# A nanobody against the acidic face of a four-helix bundle

A glutamate sat at the centre of this site, with more glutamates along the same helix and nonpolar side chains beside them. The target was a four-helix bundle protein from Flavobacteriaceae, and the binder was a nanobody. All structures and outcomes were computed, with a model scoring each interface in place of any measurement.

Target sequence: MIQKGFENLIAWQKARAVNKMTYELGQTSTSKRETVLEKQLRRTAVSISSNIAEGCGRRSKKEFIRFSDIAKGSCNELKSQLYLAVDVNHITQEEFEETFALTDEVSKAIFGLMKHLGKTK

Starting nanobody: EVQLVESGGGLVQPGGSLRLSCAASGFTSRFGKMSWVRQAPGKGLEWVSYIFLRFDIKNYADSVKGRFTISRDNSKNTLYLQMNSLRAEDTASYYCARGAGFFSSSWVWGQGTLVTVSS

This is the structural model for those sequences.
Amino acid sequence: MIQKGFENLIAWQKARAVNKMTYELGQTSTSKRETVLEKQLRRTAVSISSNIAEGCGRRSKKEFIRFSDIAKGSCNELKSQLYLAVDVNHITQEEFEETFALTDEVSKAIFGLMKHLGKTK
Amino acid sequence: EVQLVESGGGLVQPGGSLRLSCAASGFTSRFGKMSWVRQAPGKGLEWVSYIFLRFDIKNYADSVKGRFTISRDNSKNTLYLQMNSLRAEDTASYYCARGAGFFSSSWVWGQGTLVTVSS
Repeated sequence: MIQKGFENLIAWQKARAVNKMTYELGQTSTSKRETVLEKQLRRTAVSISSNIAEGCGRRSKKEFIRFSDIAKGSCNELKSQLYLAVDVNHITQEEFEETFALTDEVSKAIFGLMKHLGKTK
Repeated sequence: EVQLVESGGGLVQPGGSLRLSCAASGFTSRFGKMSWVRQAPGKGLEWVSYIFLRFDIKNYADSVKGRFTISRDNSKNTLYLQMNSLRAEDTASYYCARGAGFFSSSWVWGQGTLVTVSS
């Protein structure tokens, strides 16, 4: 039997939604090929969920907090990249606003996770 | 053309329940979130809850967490707020609002429905 650990984390579940969204972004783009920016958006979004999952698999709460903090940093990185994407019309204003809001939901969930972990040794 | 219409408000005793509905019409975009916001007499606006239209992601104000449940029925374009264990402090006009996301200046608001919790 396989026990699911990170799949139960609200932060990871929300990060999964952001991952899916970054593959939907730019469907109205006039670019012929996936741009460097599109690739970077997807890499950054994957980093969020991956670091949450890796932290969950670590043996100590201190390591879990450390990887969660890295994931939170990736949320900020994604937000920054979304500004560029909308500024250069690679994504629409609606896409920008929804994805930014989803990313903020993940960041808040990660913060709550880190606070919970910090309350117990 | 776009319109939000709330219903389900009324007078209820403390400890009672009400279910608010918000019917949406005229919206062509699938993006964004819908929210419940309330305004108690003589007070400012207080967000209550929101739900994303395309994701099962929702949140509640601490003051209502565990008592209120937000849900939606996309086939009817309707947002719901189930309010249980009502308190006098929940007395307010409840507004439904919809926007594309975090920064949208095009949020659309309904006219509100009054909930009064009183003995």

Numbering ran sequentially along each chain, without an antibody scheme. The central glutamate was target Glu98, which the binder's CDR1 and CDR2 loops both reached, while CDR3 lay near target Phe100.

## The glutamate row and the Phe100 patch

The first candidate changed phenylalanine 31 to tyrosine in CDR1, and tyrosine 50 to leucine, arginine 54 to glutamine and isoleucine 57 to glutamate in CDR2. On the target, the phenylalanine had touched Glu94, Glu95 and Glu98, the tyrosine had hydrogen-bonded to Glu105, the arginine had formed salt bridges with Glu24 and Glu98, and the isoleucine had touched Lys14. The modelled interface deteriorated sharply. No reliable placement emerged, perhaps because the edits removed polar partners and added negative charge against an acidic surface.

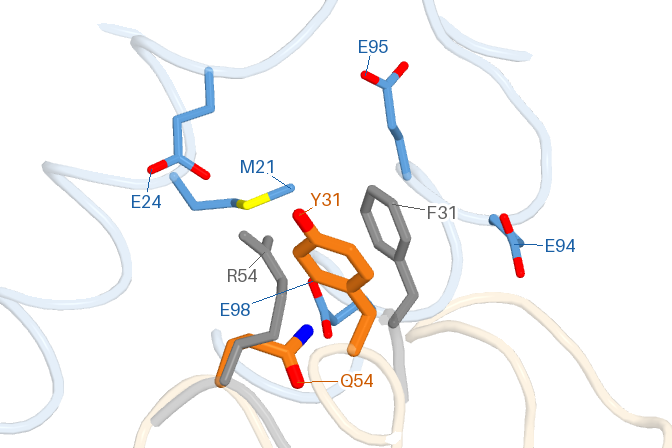
Phenylalanine 31 to tyrosine and arginine 54 to glutamine near target Glu24, Glu94 and Glu98, with old side chains gray, new ones orange and target residues blue. In every panel, a dashed line is a polar contact in that particular model; the text counts only contacts that most of the models share.

Next came arginine 30 to serine in CDR1, with glycine 101 to proline, phenylalanine 102 to glutamine and phenylalanine 103 to tyrosine in CDR3. The arginine had lacked a steady partner, and the glycine had grazed target Glu97 and Glu98. The two rings had covered target Phe100 and its neighbours. This candidate was inferior by the score. Its position was uncertain, so contacts could not identify the cause.

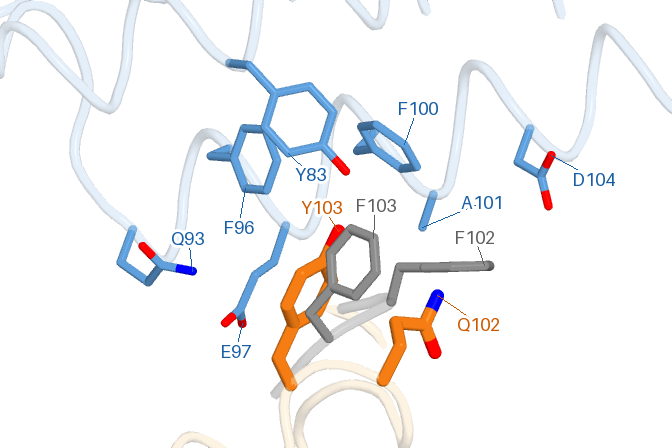
Phenylalanine 103 to tyrosine and phenylalanine 102 to glutamine beside target Phe96, Phe100 and Asp104.

Another candidate combined phenylalanine 52 to threonine, arginine 54 to asparagine, phenylalanine 102 to glycine and serine 104 to glutamine. The rings had flanked target Ala101, the arginine had bridged two glutamates, and the serine had brushed target Glu97. The edits were predicted to destabilize the complex. The model found no convincing arrangement, plausibly because both nonpolar surface and charge pairing had been removed.

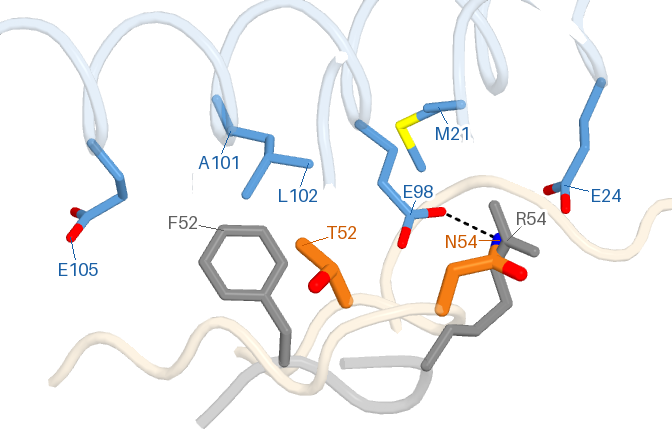
Arginine 54 to asparagine and phenylalanine 52 to threonine near target Glu24, Glu98 and Leu102.

Lysine 33 to isoleucine was then paired with phenylalanine 103 to tyrosine. The CDR1 lysine had made no lasting contact, while the ring had rested on target Phe96, Glu97 and Phe100. The modelled interface improved, and both edits were kept. The new side chains only grazed the target, isoleucine at Ala101 and tyrosine at Phe100 and Asp104. Binder Phe102 left target Phe100, but binder Ala100 settled against target Glu94 and Glu97 and formed a backbone-to-backbone hydrogen bond with Glu98. The benefit may therefore have come from reseating CDR3.

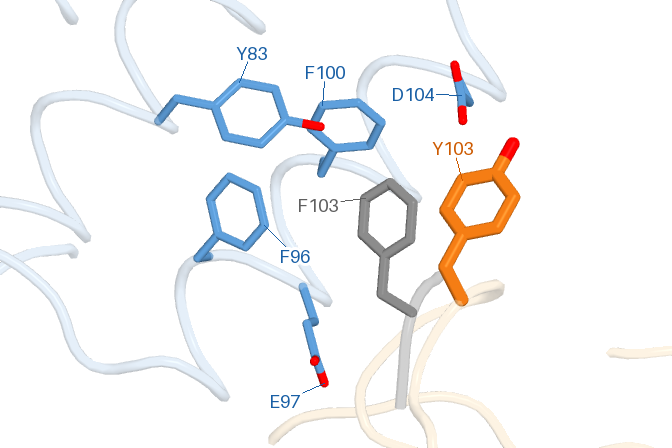
Phenylalanine 103 to tyrosine beside target Phe96, Glu97, Phe100 and Asp104.

## CDR2 over Leu102 and Glu105

The best design so far then received phenylalanine 55 to histidine, isoleucine 57 to leucine, asparagine 59 to aspartate and tyrosine 103 to valine. On the target, the first two had touched Ala17 and Leu102, and Lys14 and Glu105, respectively. The asparagine had grazed Glu105, and the tyrosine Phe100 and Asp104. The candidate was far inferior by the score and could not be placed reliably. Repulsion between the new aspartate and target Glu105 was one possible cause.

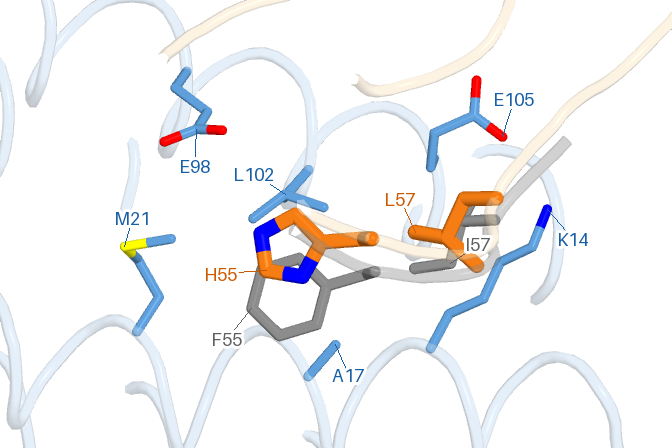
Phenylalanine 55 to histidine and isoleucine 57 to leucine near target Lys14, Ala17 and Leu102.

Phenylalanine 52 to leucine followed, with serine 105 to lysine in CDR3. The ring had lain on target Ala101, Leu102 and Glu105, and the serine had lacked a regular partner. The pair was predicted to destabilize the complex strongly. Leucine kept all three neighbours and lysine found none, but two hydrogen bonds vanished, from binder Ala100 to target Glu98 and from binder Ser104 to target Glu97. This suggested a disturbed CDR3, without showing which edit was responsible.

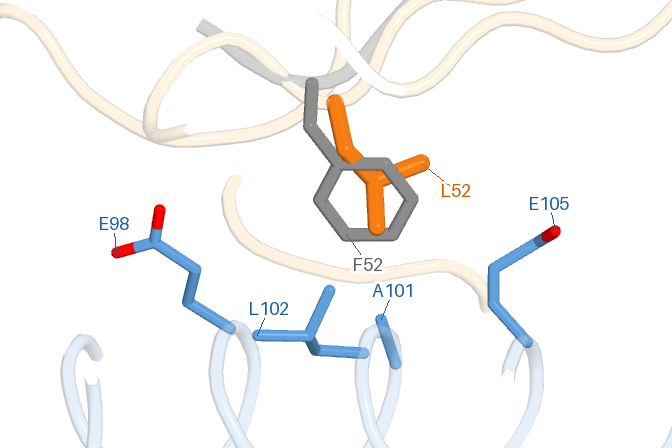
Phenylalanine 52 to leucine against target Ala101, Leu102 and Glu105.

Tyrosine 50 to asparagine and phenylalanine 52 to arginine replaced two rings that had met target Glu105, the first through a hydrogen bond. The modelled interface deteriorated badly, and no dependable pose remained. Asparagine may have been too short to reach the glutamate, and arginine may have put charge over the nonpolar target Ala101 and Leu102.

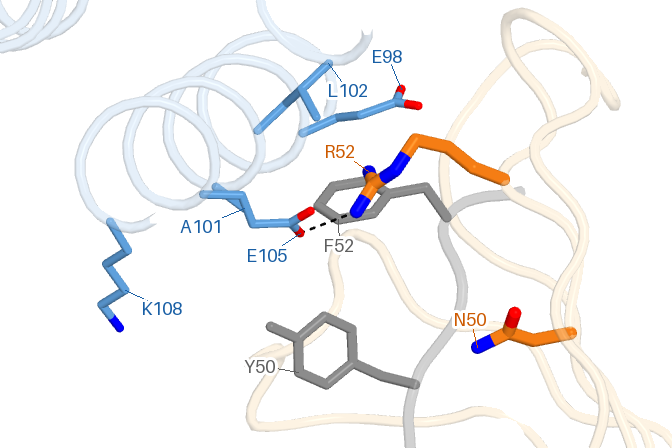
Phenylalanine 52 to arginine and tyrosine 50 to asparagine near target Leu102, Glu105 and Lys108.

## CDR1 and its neighbours around Glu94

One candidate carried phenylalanine 31 to methionine and serine 104 to isoleucine. The ring had touched target Met21, Glu94, Glu95 and Glu98, and the serine had hydrogen-bonded to target Glu97. The modelled interface was about unchanged, and the edits were not kept. Methionine still met the three glutamates, probably covering their carbon stems much as the ring had. Isoleucine made no steady contact, and binder Ser29 lost its bond to target Glu94, so neither serine bond seemed essential.

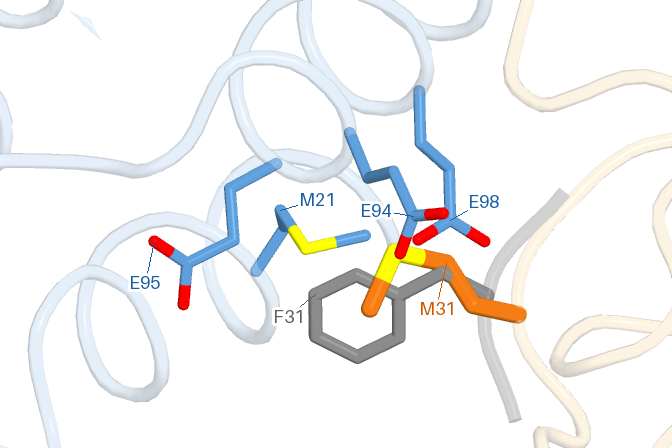
Phenylalanine 31 to methionine among target Met21, Glu94, Glu95 and Glu98.

Phenylalanine 31 to isoleucine was tried with arginine 54 to lysine, isoleucine 57 to valine and phenylalanine 102 to histidine. On the target, the original residues had met, in order, Met21 and the Glu94 cluster; Met21, Glu24 and Glu98; Lys14 and Glu105; and Ala101 and Glu105. The result was inferior by the score. The new isoleucine only skimmed target Glu98, and lysine bridged to Glu24 alone. Valine's contact with target Leu102 and histidine's hydrogen bond to Glu105 apparently did not repay the thinner coverage.

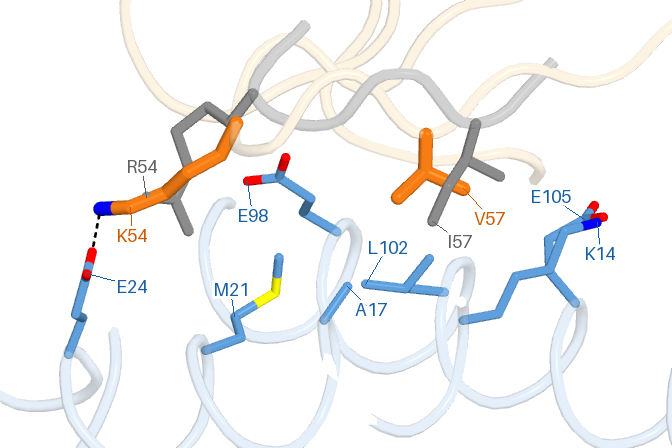
Isoleucine 57 to valine and arginine 54 to lysine near target Lys14, Glu24, Glu98 and Leu102.

Serine 29 to glycine and glycine 32 to threonine altered residues that had hydrogen-bonded to target Glu94 and, through the backbone, Glu98. A large destabilization of the complex was predicted. The new glycine hardly reached Glu94. Threonine kept the backbone bond, but binder Arg54 lost target Met21 and its salt bridge to Glu98. A side chain at binder position 32 may have crowded the neighbouring loop.

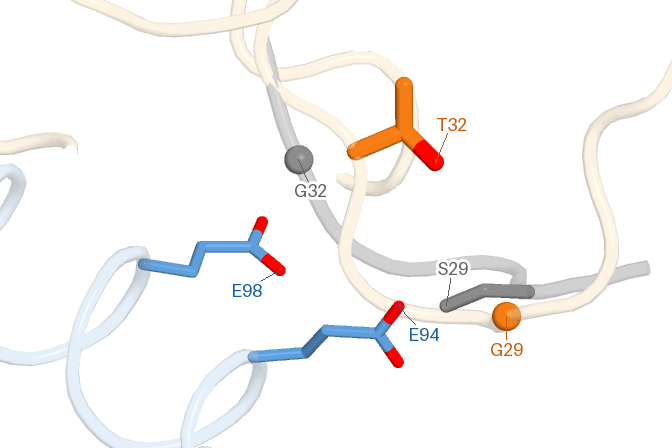
Glycine 32 to threonine and serine 29 to glycine beside target Glu94 and Glu98.

Serine 29 to glutamine came with lysine 58 to threonine. The serine had bonded to target Glu94, while the CDR2 lysine had no consistent partner. This candidate was superior by the score and became the best design so far. Glutamine made no steady contact, and threonine lightly touched target Lys14 and Glu105. Binder Phe55 gained target Lys20 and binder Asn59 hydrogen-bonded to target Glu105, suggesting that a better-seated CDR2 outweighed the lost bond.

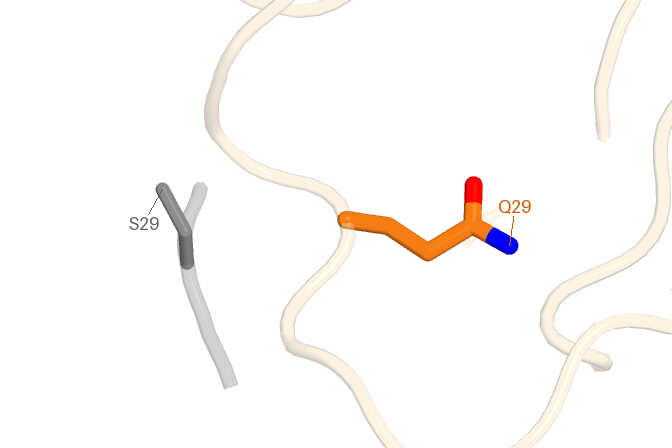
Serine 29 to glutamine in the superimposed binders, with no target residue near enough to draw.

## The loops around Glu98

The next edits were glutamine 29 to serine, phenylalanine 52 to leucine, phenylalanine 55 to alanine and glycine 101 to proline. The glutamine had been idle, and the glycine had brushed target Glu97 and Ala101. Binder Phe52 had covered target Ala101, Leu102 and Glu105, and binder Phe55 target Ala17, Lys20, Met21 and Leu102. The set was predicted to stabilize the complex, and all four were carried forward.

The pose shifted. Serine touched target Glu94, leucine lay on Glu98 and Leu102, and proline made no steady contact. Binder Phe31 spread over target Met21, Glu24 and Leu25. Binder Arg54 gave up its salt bridge to target Glu98, which now hydrogen-bonded to the backbone of binder residues 53, 54 and 55. Smaller side chains probably let CDR2 close around that glutamate. The leucine and proline had each appeared in an inferior candidate, so context evidently mattered.

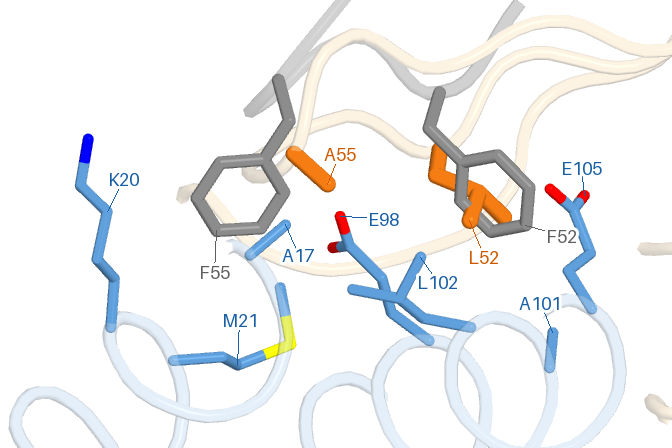
Phenylalanine 52 to leucine and phenylalanine 55 to alanine near target Met21, Glu98 and Leu102.

Glycine 32 to phenylalanine, isoleucine 33 to phenylalanine, leucine 52 to proline and alanine 55 to isoleucine all involved residues touching target Glu98, the glycine and alanine through backbone bonds. The modelled interface deteriorated severely, leaving no trustworthy pose. Added bulk and a proline-constrained backbone may have left the glutamate no room.

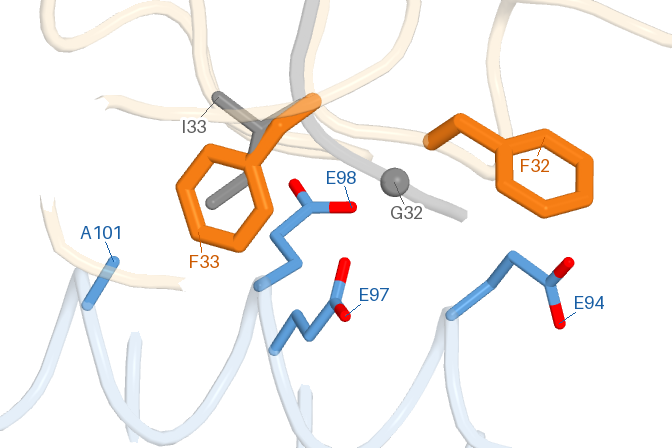
Isoleucine 33 to phenylalanine and glycine 32 to phenylalanine near target Glu97 and Glu98.

A further candidate took glycine 32 to tyrosine, tyrosine 50 to aspartate, alanine 55 to threonine and isoleucine 57 to leucine. Glycine and alanine had bonded to target Glu98 and tyrosine to Glu105, while isoleucine had grazed Ala17, Leu102 and Glu105. It was much inferior by the score. With no credible placement, crowding at target Glu98 and repulsion at Glu105 remained guesses.

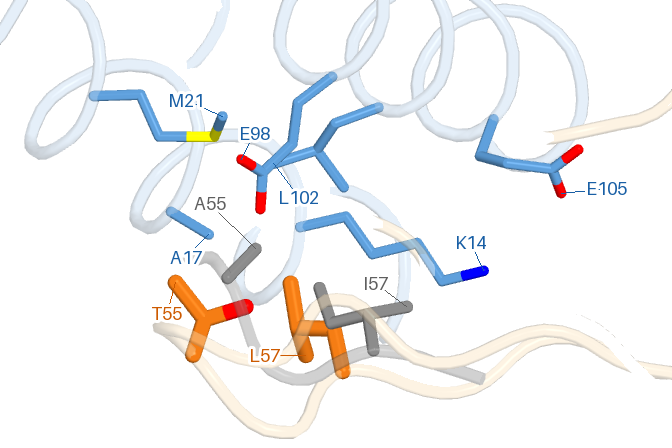
Isoleucine 57 to leucine and alanine 55 to threonine near target Ala17, Glu98 and Leu102.

Leucine 52 to isoleucine accompanied arginine 54 to glycine. The leucine had lain on target Glu98 and Leu102, and the arginine had touched Met21, paired with Glu24 and bonded to Glu98 through its backbone. The edits were predicted to destabilize the complex greatly. Isoleucine traded target Leu102 for Ala101, and glycine kept only the backbone bond. Binder Leu53 also lost its bond to target Glu98, so both the salt bridge and the loop's shape may have counted.

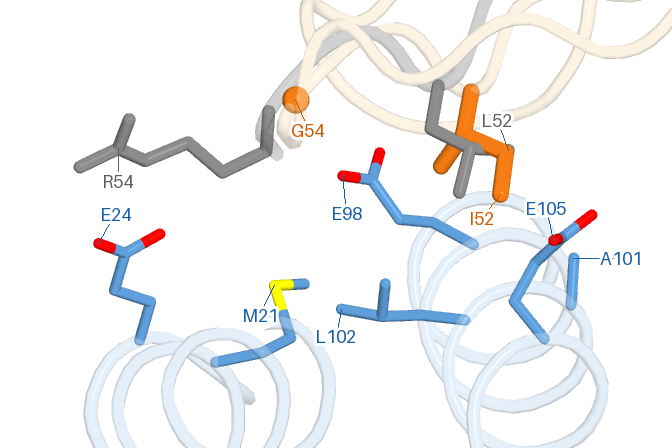
Leucine 52 to isoleucine and arginine 54 to glycine near target Met21, Glu24 and Glu98.

Serine 29 to leucine and arginine 54 to glutamine were combined with arginine 98 to histidine and serine 105 to valine in CDR3. Binder Ser29 had touched target Glu94, and binder Arg54 had met target Met21, Glu24 and Glu98. The CDR3 pair had grazed target Glu94 and Glu97. The modelled interface deteriorated. Leucine found no steady partner, and the CDR3 contacts stayed faint. Glutamine kept all three neighbours but could not form the salt bridge, a likely part of the cost.

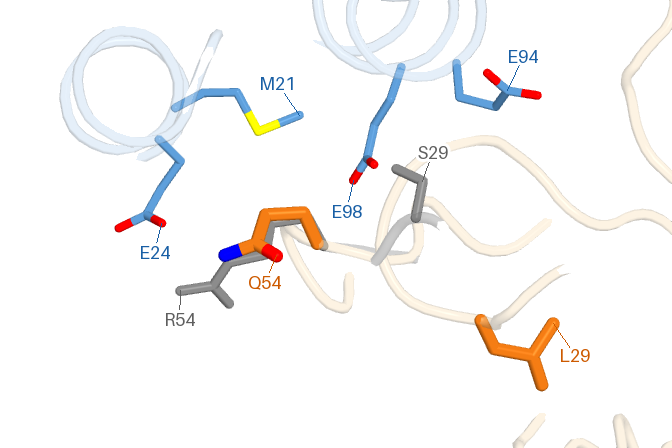
Arginine 54 to glutamine and serine 29 to leucine near target Met21, Glu24, Glu94 and Glu98.

## What the target wanted

The best design overall was the candidate with the shifted pose. It was far superior to the start by the score, and its interface was predicted with confidence. It carried Ile33, Leu52, Ala55, Thr58, Pro101 and Tyr103, with Ser29 restored.

Final nanobody: EVQLVESGGGLVQPGGSLRLSCAASGFTSRFGIMSWVRQAPGKGLEWVSYILLRADITNYADSVKGRFTISRDNSKNTLYLQMNSLRAEDTASYYCARGAPFYSSSWVWGQGTLVTVSS

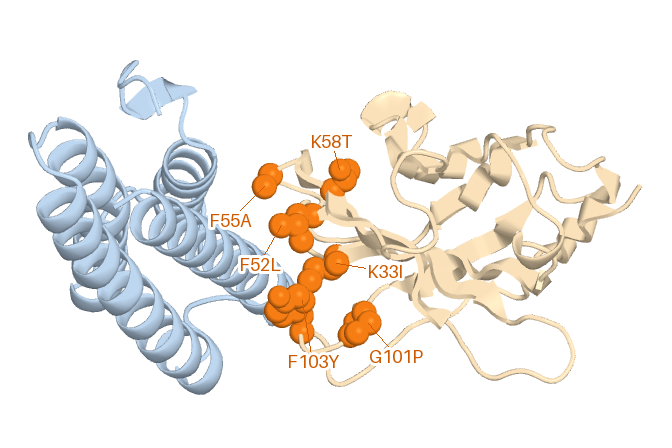
The final complex, with the target pale blue, the binder pale orange and side chains that differ from the start as orange spheres.

The predictions favored enclosing target Glu98 with backbone hydrogen bonds from binder positions 32 and 53 to 55, with glycine at 32 and, in this pose, alanine at 55. Around that centre they favored nonpolar binder side chains: Phe31 across target Met21, Leu25 and nearby glutamates, Ile33 on target Glu97 and Glu98, and Leu52 on target Leu102. At the edges, binder Arg54 paired with target Glu24, binder Tyr50 hydrogen-bonded to target Glu105, and binder Tyr103 covered target Phe100 while bonding to Asp104.

Every candidate that replaced binder Gly32, Tyr50 or Arg54 fared worse, as did every one that added an acidic residue to CDR2, although none of these edits was tested alone. The predictions thus favored keeping the long arginine and tyrosine, and avoiding bulk beside target Glu98 and negative charge facing the glutamates.